# Antibody Fv variants against bacterial osmotically-inducible protein Y

Target, osmotically-inducible protein Y: MRNSYRKWMIVMIMVTFMAGLMACQTPAGRSAGGVVDDSTITSKVKAKLFGDESLSGFAIDVDTFKGEVTLTGGVKTEADIQHATELAKQVEGVKNVNNFLKVKK

Starting Fv, numbered sequentially along each chain: VH: EVQLVESGGGLVQPGGSLRLSCAASGFTSSRGVMHWVRQAPGKGLEWVASISLANDDTYYADSVKGRFTISADTSKNTAYLQMNSLRAEDTAVYYCARFEVILETLELNWYWGQGTLVTVSS VL: DIQMTQSPSSLSASVGDRVTITCRASQSFPSDVAWYQQKPGKAPKLLIYSAAVLASGVPSRFSGSRSGTDFTLTISSLQPEDFATYYCQQDRQNRLTFGEGTKVEIK

Backbone model:
Amino acid sequence: MRNSYRKWMIVMIMVTFMAGLMACQTPAGRSAGGVVDDSTITSKVKAKLFGDESLSGFAIDVDTFKGEVTLTGGVKTEADIQHATELAKQVEGVKNVNNFLKVKK
Amino acid sequence: EVQLVESGGGLVQPGGSLRLSCAASGFTSSRGVMHWVRQAPGKGLEWVASISLANDDTYYADSVKGRFTISADTSKNTAYLQMNSLRAEDTAVYYCARFEVILETLELNWYWGQGTLVTVSS
Amino acid sequence: DIQMTQSPSSLSASVGDRVTITCRASQSFPSDVAWYQQKPGKAPKLLIYSAAVLASGVPSRFSGSRSGTDFTLTISSLQPEDFATYYCQQDRQNRLTFGEGTKVEIK
């Protein structure tokens, strides 16, 4: 609980800075080896999957490259495949979702 | 304040059984994943088992599959590790760790207990 | 079988030094590598997750990066409280995998 309200305050400040500093905060980590935006996308996609009531986020592997998210692993139902894709697309910065999830037996 | 407290460790003979508990307090969400991670004396960290708190899906390291069972009782905010057919190589400090999601910020929080010692020896 | 090869196994450094620790994934390109700090007798503490995202409350001298299957933890200017053992950790294929650890000691 105590970490939650502090993290809310930090996120609100960062969002305000990003909106006011977009021209100054171009993703500098997109150098030859750094992909800061992709790491943020990965973390937020994983948060949506882990936070979902029906998905086992631990069973889903997430990889992000230049805003392209790839989902691999297993889910319980065919409907979960579509649901995981929908959740991933809600994350800011996601350009496309490549879904390779399979229903596990 | 968020706390995880492990209990149930002790000395047990090879082939024996032991049940570990991880009591959680201060959490506001039942979502996330709970892990058991162990550390043998002088060694590194080794994952043991996980349970998704949303749907009770379970996952096990190959070294413990078939011998250990992870479970959770949300009414008691407690997770368990039932350890059967114990071996000397299971000697370790066992930590519980709880992975929690903050949906409003999409942040991931990890909380760790201080561990409980399991010694498997004749 | 996924393995995390962590190097070096130990290093000696002075306060103010730049420290770099590397993990290599053996079989796949994971997108969710975390870094932990552990002091003797204590539980691990999360520093970095998703390769490069700094955990809340962690000083900005810690950073993470990825190049292919190589993941790097960097401490830009080592402080007295940073002498500890560091572990990388991967979440992939229904399991967690930890590196062997890197002990950072006072020179």
């Amino acid at each position: 609980m105590r970490n939650s309200y502090r993290k809310w305050m930090i996120v609100m400040i960062m969002v305000t800075f990003m909106a006011g500093l977009m021209a100054c905060q171009t993703p500098a980590g997109r150098s030859a080896g750094g992909v800061v935006d992709d790491s943020t996308i990965t973390s937020k996609v994983k948060a949506k999957l882990f936070g979902d009531e029906s998905l086992s986020g631990f069973a889903i592997d997430v990889d992000t490259f230049k805003g392209e998210v790839t989902l691999t692993g297993g889910v319980k139902t065919e409907a979960d495949i579509q649901h995981a894709t929908e959740l991933a697309k809600q994350v800011e910065g996601v350009k496309n979702v490549n879904n390779f999830l399979k229903v596990k037996k | 304040e968020v706390q995880l407290v492990e209990s149930g460790g002790g000395l047990v003979q090879p082939g024996g059984s032991l049940r570990l508990s991880c009591a959680a307090s201060g959490f506001t969400s039942s979502r996330g994943v709970m892990h058991w991670v162990r550390q043998a004396p002088g060694k590194g960290l080794e994952w043991v088992a996980s349970i998704s708190l949303a749907n009770d899906d379970t996952y096990y390291a190959d070294s413990v599959k078939g011998r250990f069972t992870i479970s959770a009782d949300t009414s008691k905010n407690t997770a368990y590790l039932q350890m059967n057919s114990l071996r000397a190589e299971d000697t370790a400090v066992y930590y519980c760790a709880r992975f929690e999601v903050i949906l409003e910020t999409l942040e991931l929080n990890w909380y760790w207990g201080q561990g409980t010692l399991v010694t498997v020896s004749s | 079988d996924i393995q995390m090869t962590q190097s070096p196994s130990s290093l000696s450094a002075s306060v103010g030094d730049r420290v770099t620790i590397t993990c290599r994934a053996s079989q796949s390109f994971p997108s969710d590598v975390a870094w932990y700090q552990q002091k003797p007798g204590k539980a691990p503490k999360l520093l970095i997750y998703s390769a490069a995202v700094l955990a809340s409350g962690v000083p900005s001298r810690f950073s993470g990066s990825r190049s292919g299957t190589d993941f790097t933890l960097t401490i830009s200017s080592l402080q007295p409280e940073d002498f500890a053992t560091y572990y990388c950790q991967q979440d992939r294929q229904n399991r967690l995998t930890f590196g062997e650890g890197t002990k950072v000691e006072i020179k």

All structures and binding effects described here were computed, not measured.

## Heavy-chain Glu100Asp and light-chain Asp91Glu

Heavy-chain Glu100 had no steady target contact. Light-chain Asp91, in CDR-L3, formed a salt bridge with target Lys46 and packed against Phe58, but lay near the like-charged Asp61. The modelled interface improved, and this variant became the working design. Glu91 kept both contacts without the close approach to Asp61, while light-chain Arg92 gained a salt bridge to that aspartate. The longer acid may have eased repulsion, although Asp100, still without steady contact, could have contributed indirectly.

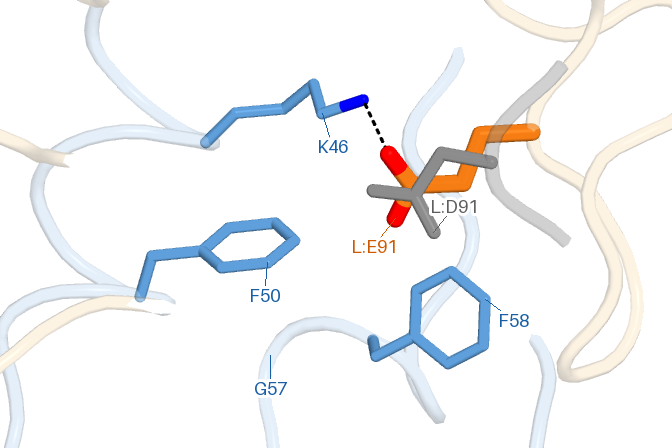
Light-chain Asp91Glu near target Lys46 and Phe58, with the old side chain gray, the new one orange and target residues blue. These views use one predicted model apiece and draw its polar contacts as dashes; only those that persist from model to model count as bonds in the text.

## Heavy-chain Leu103Tyr with light-chain Phe29Leu and Glu91Leu

Leu103 grazed target Ala47 and Gly51, Phe29 grazed Asp63, and Glu91 paired with Lys46. The variant was far inferior by the score. Tyr103 gained a hydrogen bond to the Gly51 backbone and Leu91 still packed against Phe58, but the Lys46 salt bridge was gone. Losing that charge partner was the likeliest cost.

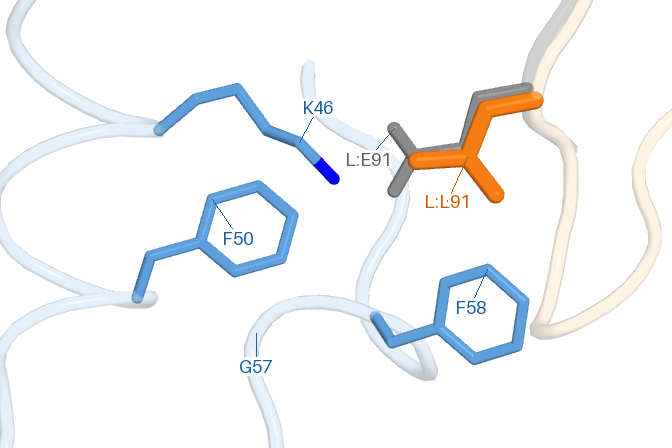
Light-chain Glu91Leu near target Lys46 and Phe58.

## Heavy-chain Leu103Phe with light-chain Pro30Tyr and Ser31Asp

All three original residues made only marginal contact: Leu103 with target Ala47 and Gly51, Pro30 with Asp63, and Ser31 with Val62. The swaps were predicted to be harmful. Phe103 packed against Gly51 and Tyr30 stayed peripheral, but Asp31 sat near target Asp63, suggesting repulsion between the acids.

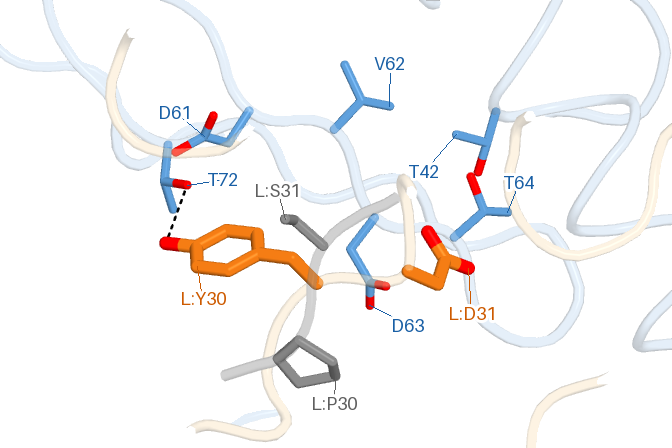
Light-chain Ser31Asp and Pro30Tyr near target Val62 and Asp63, with the old binder overlaid on the new pose.

## Light-chain Phe29Tyr, Asp32Arg and Arg95Tyr

Asp32, in CDR-L1, supplied a second salt bridge to target Lys46, while Phe29 and Arg95 brushed Asp63 and Phe58, respectively. The modelled interface deteriorated sharply. Arg32 packed against Thr42 and Lys46, placing a positive charge beside the lysine, and light-chain Arg92 lost Asp61. The charge reversal probably mattered most, as neither tyrosine made substantial contact.

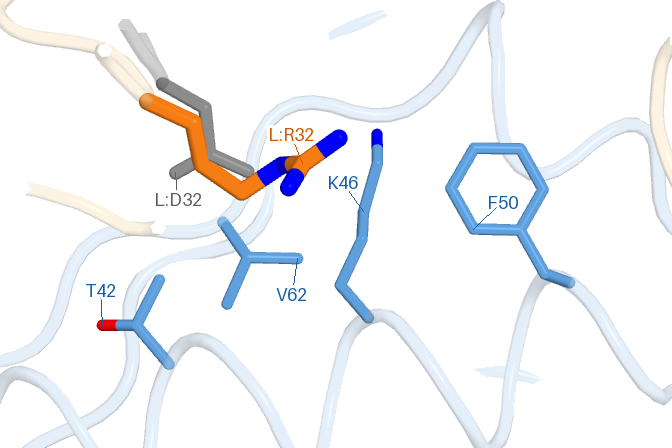
Light-chain Asp32Arg near target Thr42 and Lys46.

## Heavy-chain Leu106Val and Glu107Ala with light-chain Ser31Arg

Leu106, in CDR-H3, lay across target helix residues Lys44, Ala47 and Lys48. Glu107 had no steady contact, and Ser31 grazed Val62. This combination was expected to hurt considerably. Val106 reached only Lys44, Ala107 brushed that lysine, and Arg31 packed against Val62 and Asp63. Reduced helix coverage may have contributed, but it was not separated from the two charge changes.

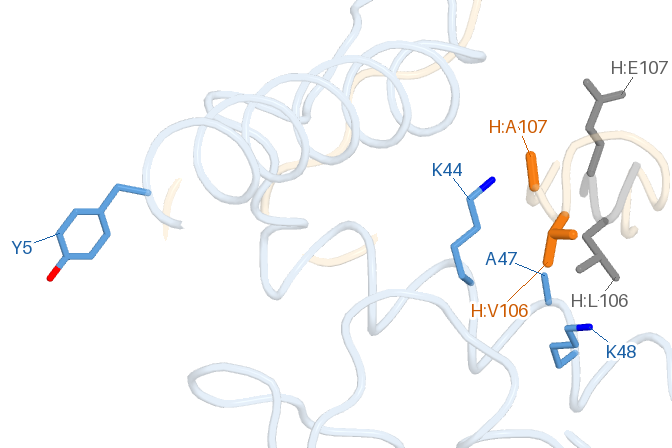
Heavy-chain Leu106Val and Glu107Ala near target Lys44, Ala47 and Lys48.

## Light-chain Val53Ile, Gln93Ser and Asn94Gly

Val53 packed against target Ser39, the Gln93 backbone hydrogen-bonded to Asp61, and Asn94 skimmed Phe58 and Ala59. The swaps were predicted to be harmless but brought no gain, so the working design stood. Ile53 retained Ser39, Ser93 added a bond to Asp61, and Gly94 bonded backbone to backbone with Phe58. Light-chain Tyr49 and Ser50 stopped packing against Ser43, perhaps offsetting these additions.

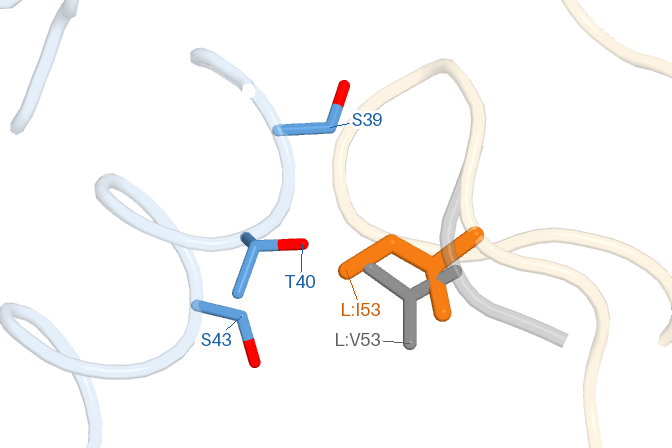
Light-chain Val53Ile near target Ser39, Thr40 and Ser43.

## Heavy-chain Tyr59Phe with light-chain Arg92Asp and Asn94Pro

Tyr59 hydrogen-bonded to target Ser56 and packed against Phe58, Arg92 paired with Asp61, and Asn94 lightly touched Phe58 and Ala59. By the score, the result was markedly inferior. Phe59 and Pro94 made no steady contact, Asp92 approached Asp61, and the pose shifted, costing heavy-chain packing against Phe50, Gly51 and Phe58. Turning a salt bridge into repulsion plausibly contributed.

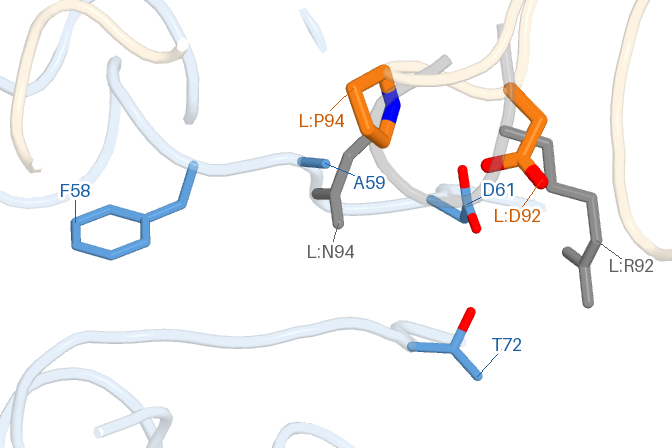
Light-chain Arg92Asp and Asn94Pro near target Phe58, Ala59 and Asp61.

## Light-chain Val53Ser, Glu91Thr and Gln93Asn

These swaps replaced residues contacting target Ser39, Lys46 and Phe58, and Asp61, respectively. The modelled interface deteriorated. Ser53 hydrogen-bonded to Ser39 and Asn93 preserved the backbone bond to Asp61, but Thr91 kept only Phe58. As with leucine, a neutral residue at 91 forfeited the Lys46 salt bridge, again suggesting a need for an acid.

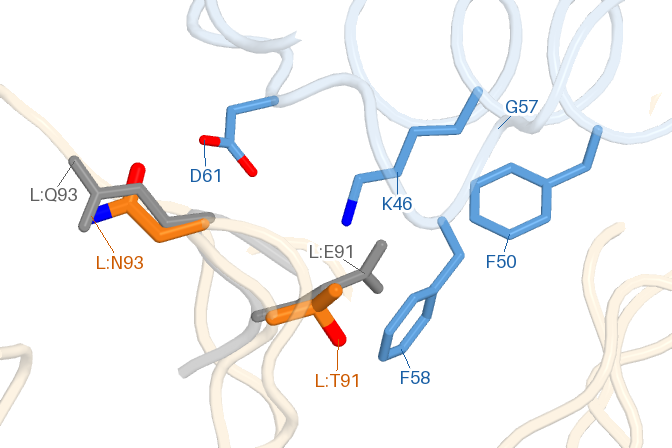
Light-chain Glu91Thr and Gln93Asn near target Lys46, Phe58 and Asp61.

## Heavy-chain Arg31Gln, Val33Ile and Glu107Asp

In CDR-H1, Arg31 hydrogen-bonded to the target Gly51 backbone and Val33 packed against Phe50. Glu107 lacked a steady partner. The swaps were expected to help and entered the working design. Asp107 formed a salt bridge with Lys44, Ile33 retained Phe50, and Gln31 made only slight contact. The pose shifted: heavy-chain His35, Trp47 and Ser50 left Phe58, heavy-chain Asp57 paired with Lys104, and light-chain Gln93 gained hydrogen bonds to Ala59 and Asp61. The new polar contacts may have outweighed the lost packing.

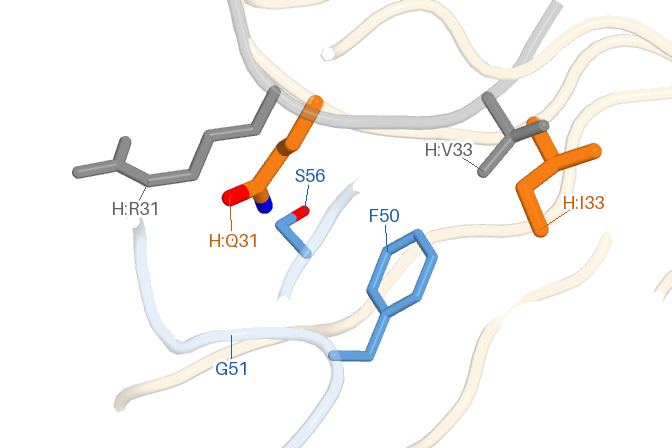
Heavy-chain Arg31Gln and Val33Ile near target Phe50, Gly51 and Ser56.

## Heavy-chain Ser52Tyr and Tyr59Phe with light-chain Arg92Leu

Ser52, in CDR-H2, hydrogen-bonded to the target Gly57 backbone. Tyr59 now only grazed Ala59 and Lys104, and Arg92 grazed Asp61. The variant proved inferior by the score. Tyr52 packed broadly against Phe50 and Gly57 through Ala59, and Leu92 against Asp61, but the pose moved and light-chain Gln93 lost its recently gained bonds. The bulkier side chain at 52 may have displaced that polar network.

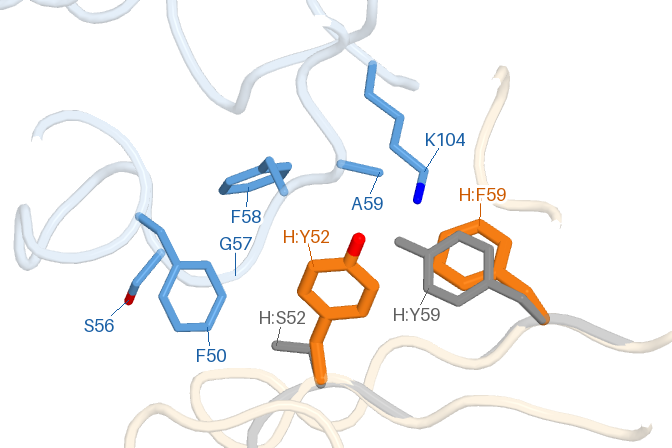
Heavy-chain Ser52Tyr and Tyr59Phe near target Phe50, Gly57, Phe58 and Lys104, with the old binder overlaid on the new pose.

## Heavy-chain Ser52Asn and Val101Thr with light-chain Ser50His

Ser52 bonded to target Gly57, Val101 packed against Ala47 and Phe50, and Ser50 contacted Ser39 and Ser43. These swaps were predicted to be very harmful. Asn52 bonded to the Ser56 backbone instead, Thr101 kept both neighbours, and His50 added contacts with Thr42, Ser43 and Lys46 as light-chain Tyr49 lost Ser43. The contacts did not explain so large a drop, though a hydroxyl at 101 may suit its nonpolar surroundings poorly.

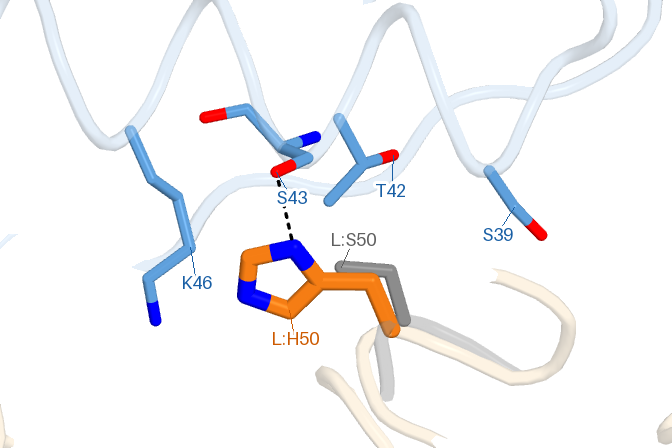
Light-chain Ser50His near target Ser39, Thr42, Ser43 and Lys46, with the old binder overlaid on the new pose.

## Heavy-chain Gln31Arg and Gly32Ala with light-chain Phe29Lys

Gln31 skimmed target Gly51 and Ser56, Gly32 skimmed Phe50, and Phe29 skimmed Asp63. The variant was superior by the score and became the working design. The restored Arg31 hydrogen-bonded to the Gly51 backbone and packed against Glu53 and Ser56, while heavy-chain Leu108 gained Lys46. Arginine's reach offered the simplest explanation, although Ala32 and Lys29, with little or no contact, may have acted indirectly.

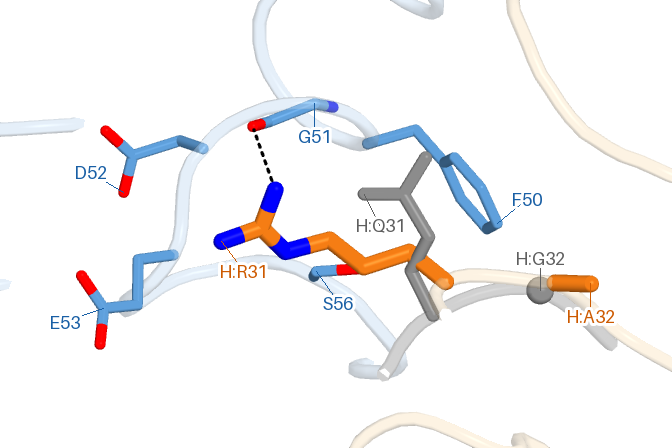
Heavy-chain Gln31Arg and Gly32Ala near target Phe50, Gly51, Glu53 and Ser56.

## Heavy-chain Ser52Thr and Leu108Glu

Ser52 packed against target Gly57, and Leu108 against Ser43, Lys46 and Ala47. The modelled interface neither improved nor deteriorated appreciably, and the swaps were not kept. Glu108 had no steady contact, but Thr52 hydrogen-bonded to the Gly57 backbone and heavy-chain Arg31 gained packing against Phe50 and Gly51. Either these changes balanced or Leu108 contributed little.

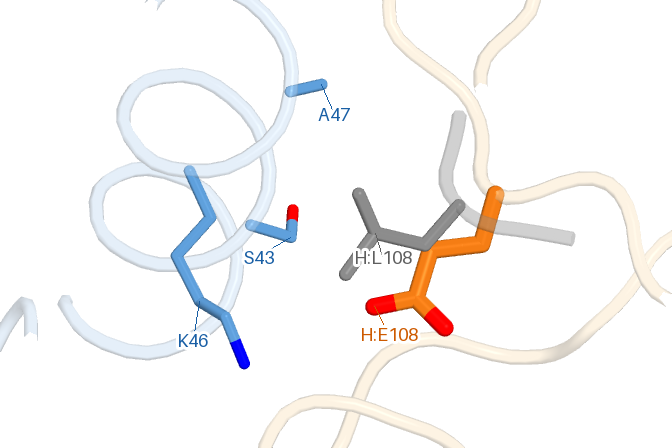
Heavy-chain Leu108Glu near target Ser43, Lys46 and Ala47.

## Heavy-chain Leu103Tyr and Leu106Ile

Leu103 rested against target Gly51, and Leu106 spanned Lys44, Ala47 and Lys48. The pair was predicted to be neutral, leaving the working design unchanged. Tyr103 retained Gly51, while Ile106, like valine earlier, contacted only Lys44. Narrower helix coverage was therefore tolerable here, possibly because heavy-chain Ile33 and Ser52 gained contacts with Gly57.

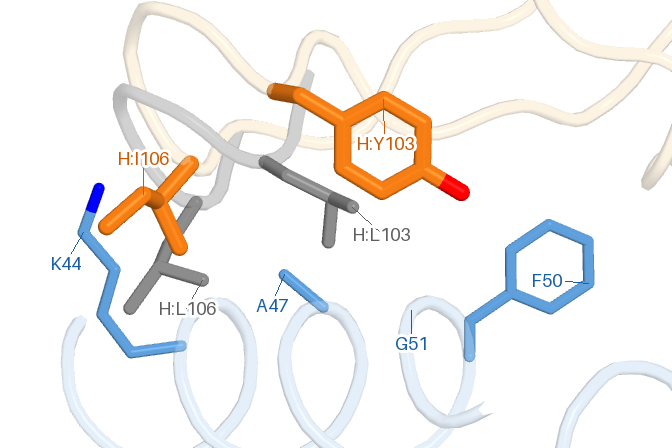
Heavy-chain Leu106Ile and Leu103Tyr near target Lys44, Ala47 and Gly51, with the old binder overlaid on the new pose.

## Heavy-chain Ile33Leu and Phe99Leu with light-chain Tyr49Ile

Ile33 and Phe99 both packed against target Phe50, and the framework residue Tyr49 against Ser43. The swaps were expected to hurt. Both leucines retained Phe50 and Leu33 added Phe58, but Ile49 had no steady contact. The pose shifted, breaking the salt bridge between light-chain Asp32 and Lys46, a loss that a new one between light-chain Arg92 and Asp63 apparently did not offset.

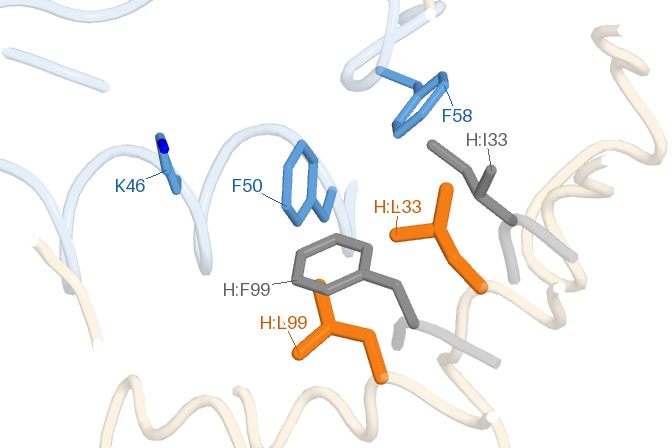
Heavy-chain Ile33Leu and Phe99Leu near target Lys46, Phe50 and Phe58.

## Heavy-chain Ala32Gly and Asn55Asp with light-chain Asn94Tyr

Ala32 grazed target Phe50, and Asn55 grazed Ser56 through Phe58. Asn94 hydrogen-bonded to the Gly57 backbone and packed against Ala59. The modelled interface deteriorated greatly. Asp55 gained Phe58 packing and a Lys104 salt bridge, but Tyr94 lost the Gly57 bond, and in the shifted pose heavy-chain Ile33 left Phe50. Disrupting these established contacts probably outweighed the gains.

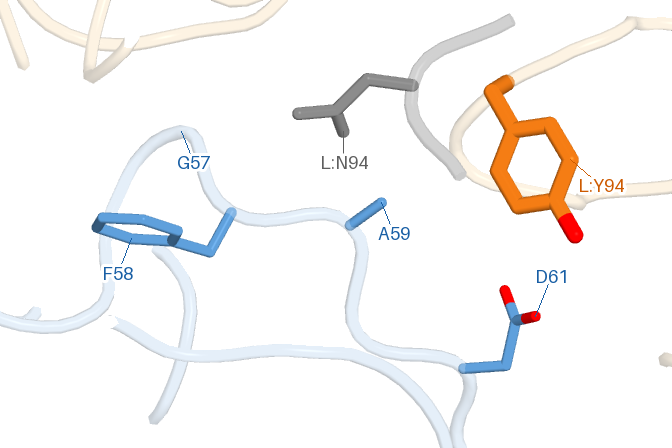
Light-chain Asn94Tyr near target Gly57, Phe58, Ala59 and Asp61.

## The best design

The variant that introduced Gln31Arg, Gly32Ala and Phe29Lys was the best overall, far superior to the start by the score and with a confidently predicted interface. Its net changes were heavy-chain Gly32Ala, Val33Ile, Glu100Asp and Glu107Asp, and light-chain Phe29Lys and Asp91Glu.

Sequence: VH: EVQLVESGGGLVQPGGSLRLSCAASGFTSSRAIMHWVRQAPGKGLEWVASISLANDDTYYADSVKGRFTISADTSKNTAYLQMNSLRAEDTAVYYCARFDVILETLDLNWYWGQGTLVTVSS VL: DIQMTQSPSSLSASVGDRVTITCRASQSKPSDVAWYQQKPGKAPKLLIYSAAVLASGVPSRFSGSRSGTDFTLTISSLQPEDFATYYCQQERQNRLTFGEGTKVEIK

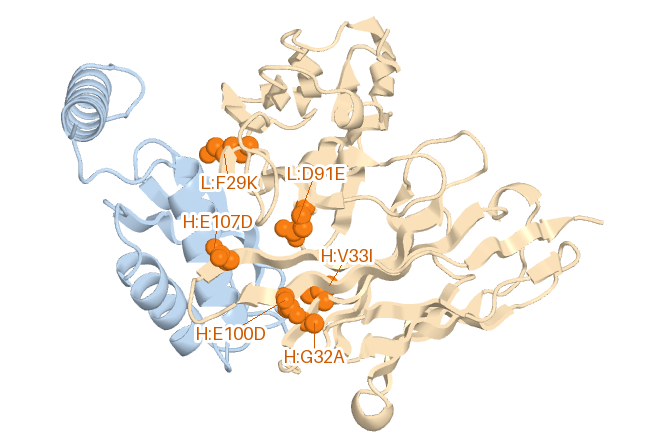
The final complex, with the target pale blue, the binder pale orange and side chains differing from the start as orange spheres.

## What the predictions favored

The predictions favored acidic partners for the target's helix lysines: light-chain Asp32 and Glu91 for Lys46, and heavy-chain Asp107 for Lys44. Every variant that lost a Lys46 salt bridge fared worse. Target Phe50 and Ala47 suited nonpolar side chains, supplied by heavy-chain Ile33, Phe99, Val101 and Leu106, while light-chain Tyr49, Ser50 and Val53 covered Ser39 and Ser43.

Along the target's loop and strand, the models favored hydrogen bonding from heavy-chain Arg31 to Gly51, light-chain Asn94 to Gly57, and light-chain Gln93 to Ala59 and Asp61, with a small residue at heavy-chain 52. Packing against Phe58 appeared dispensable.

Because swaps came in groups, individual effects remained inferences. The predictions nonetheless argued against a positive charge beside target Lys46, added acids near Asp61 or Asp63, and extra bulk gained at the expense of established polar contacts.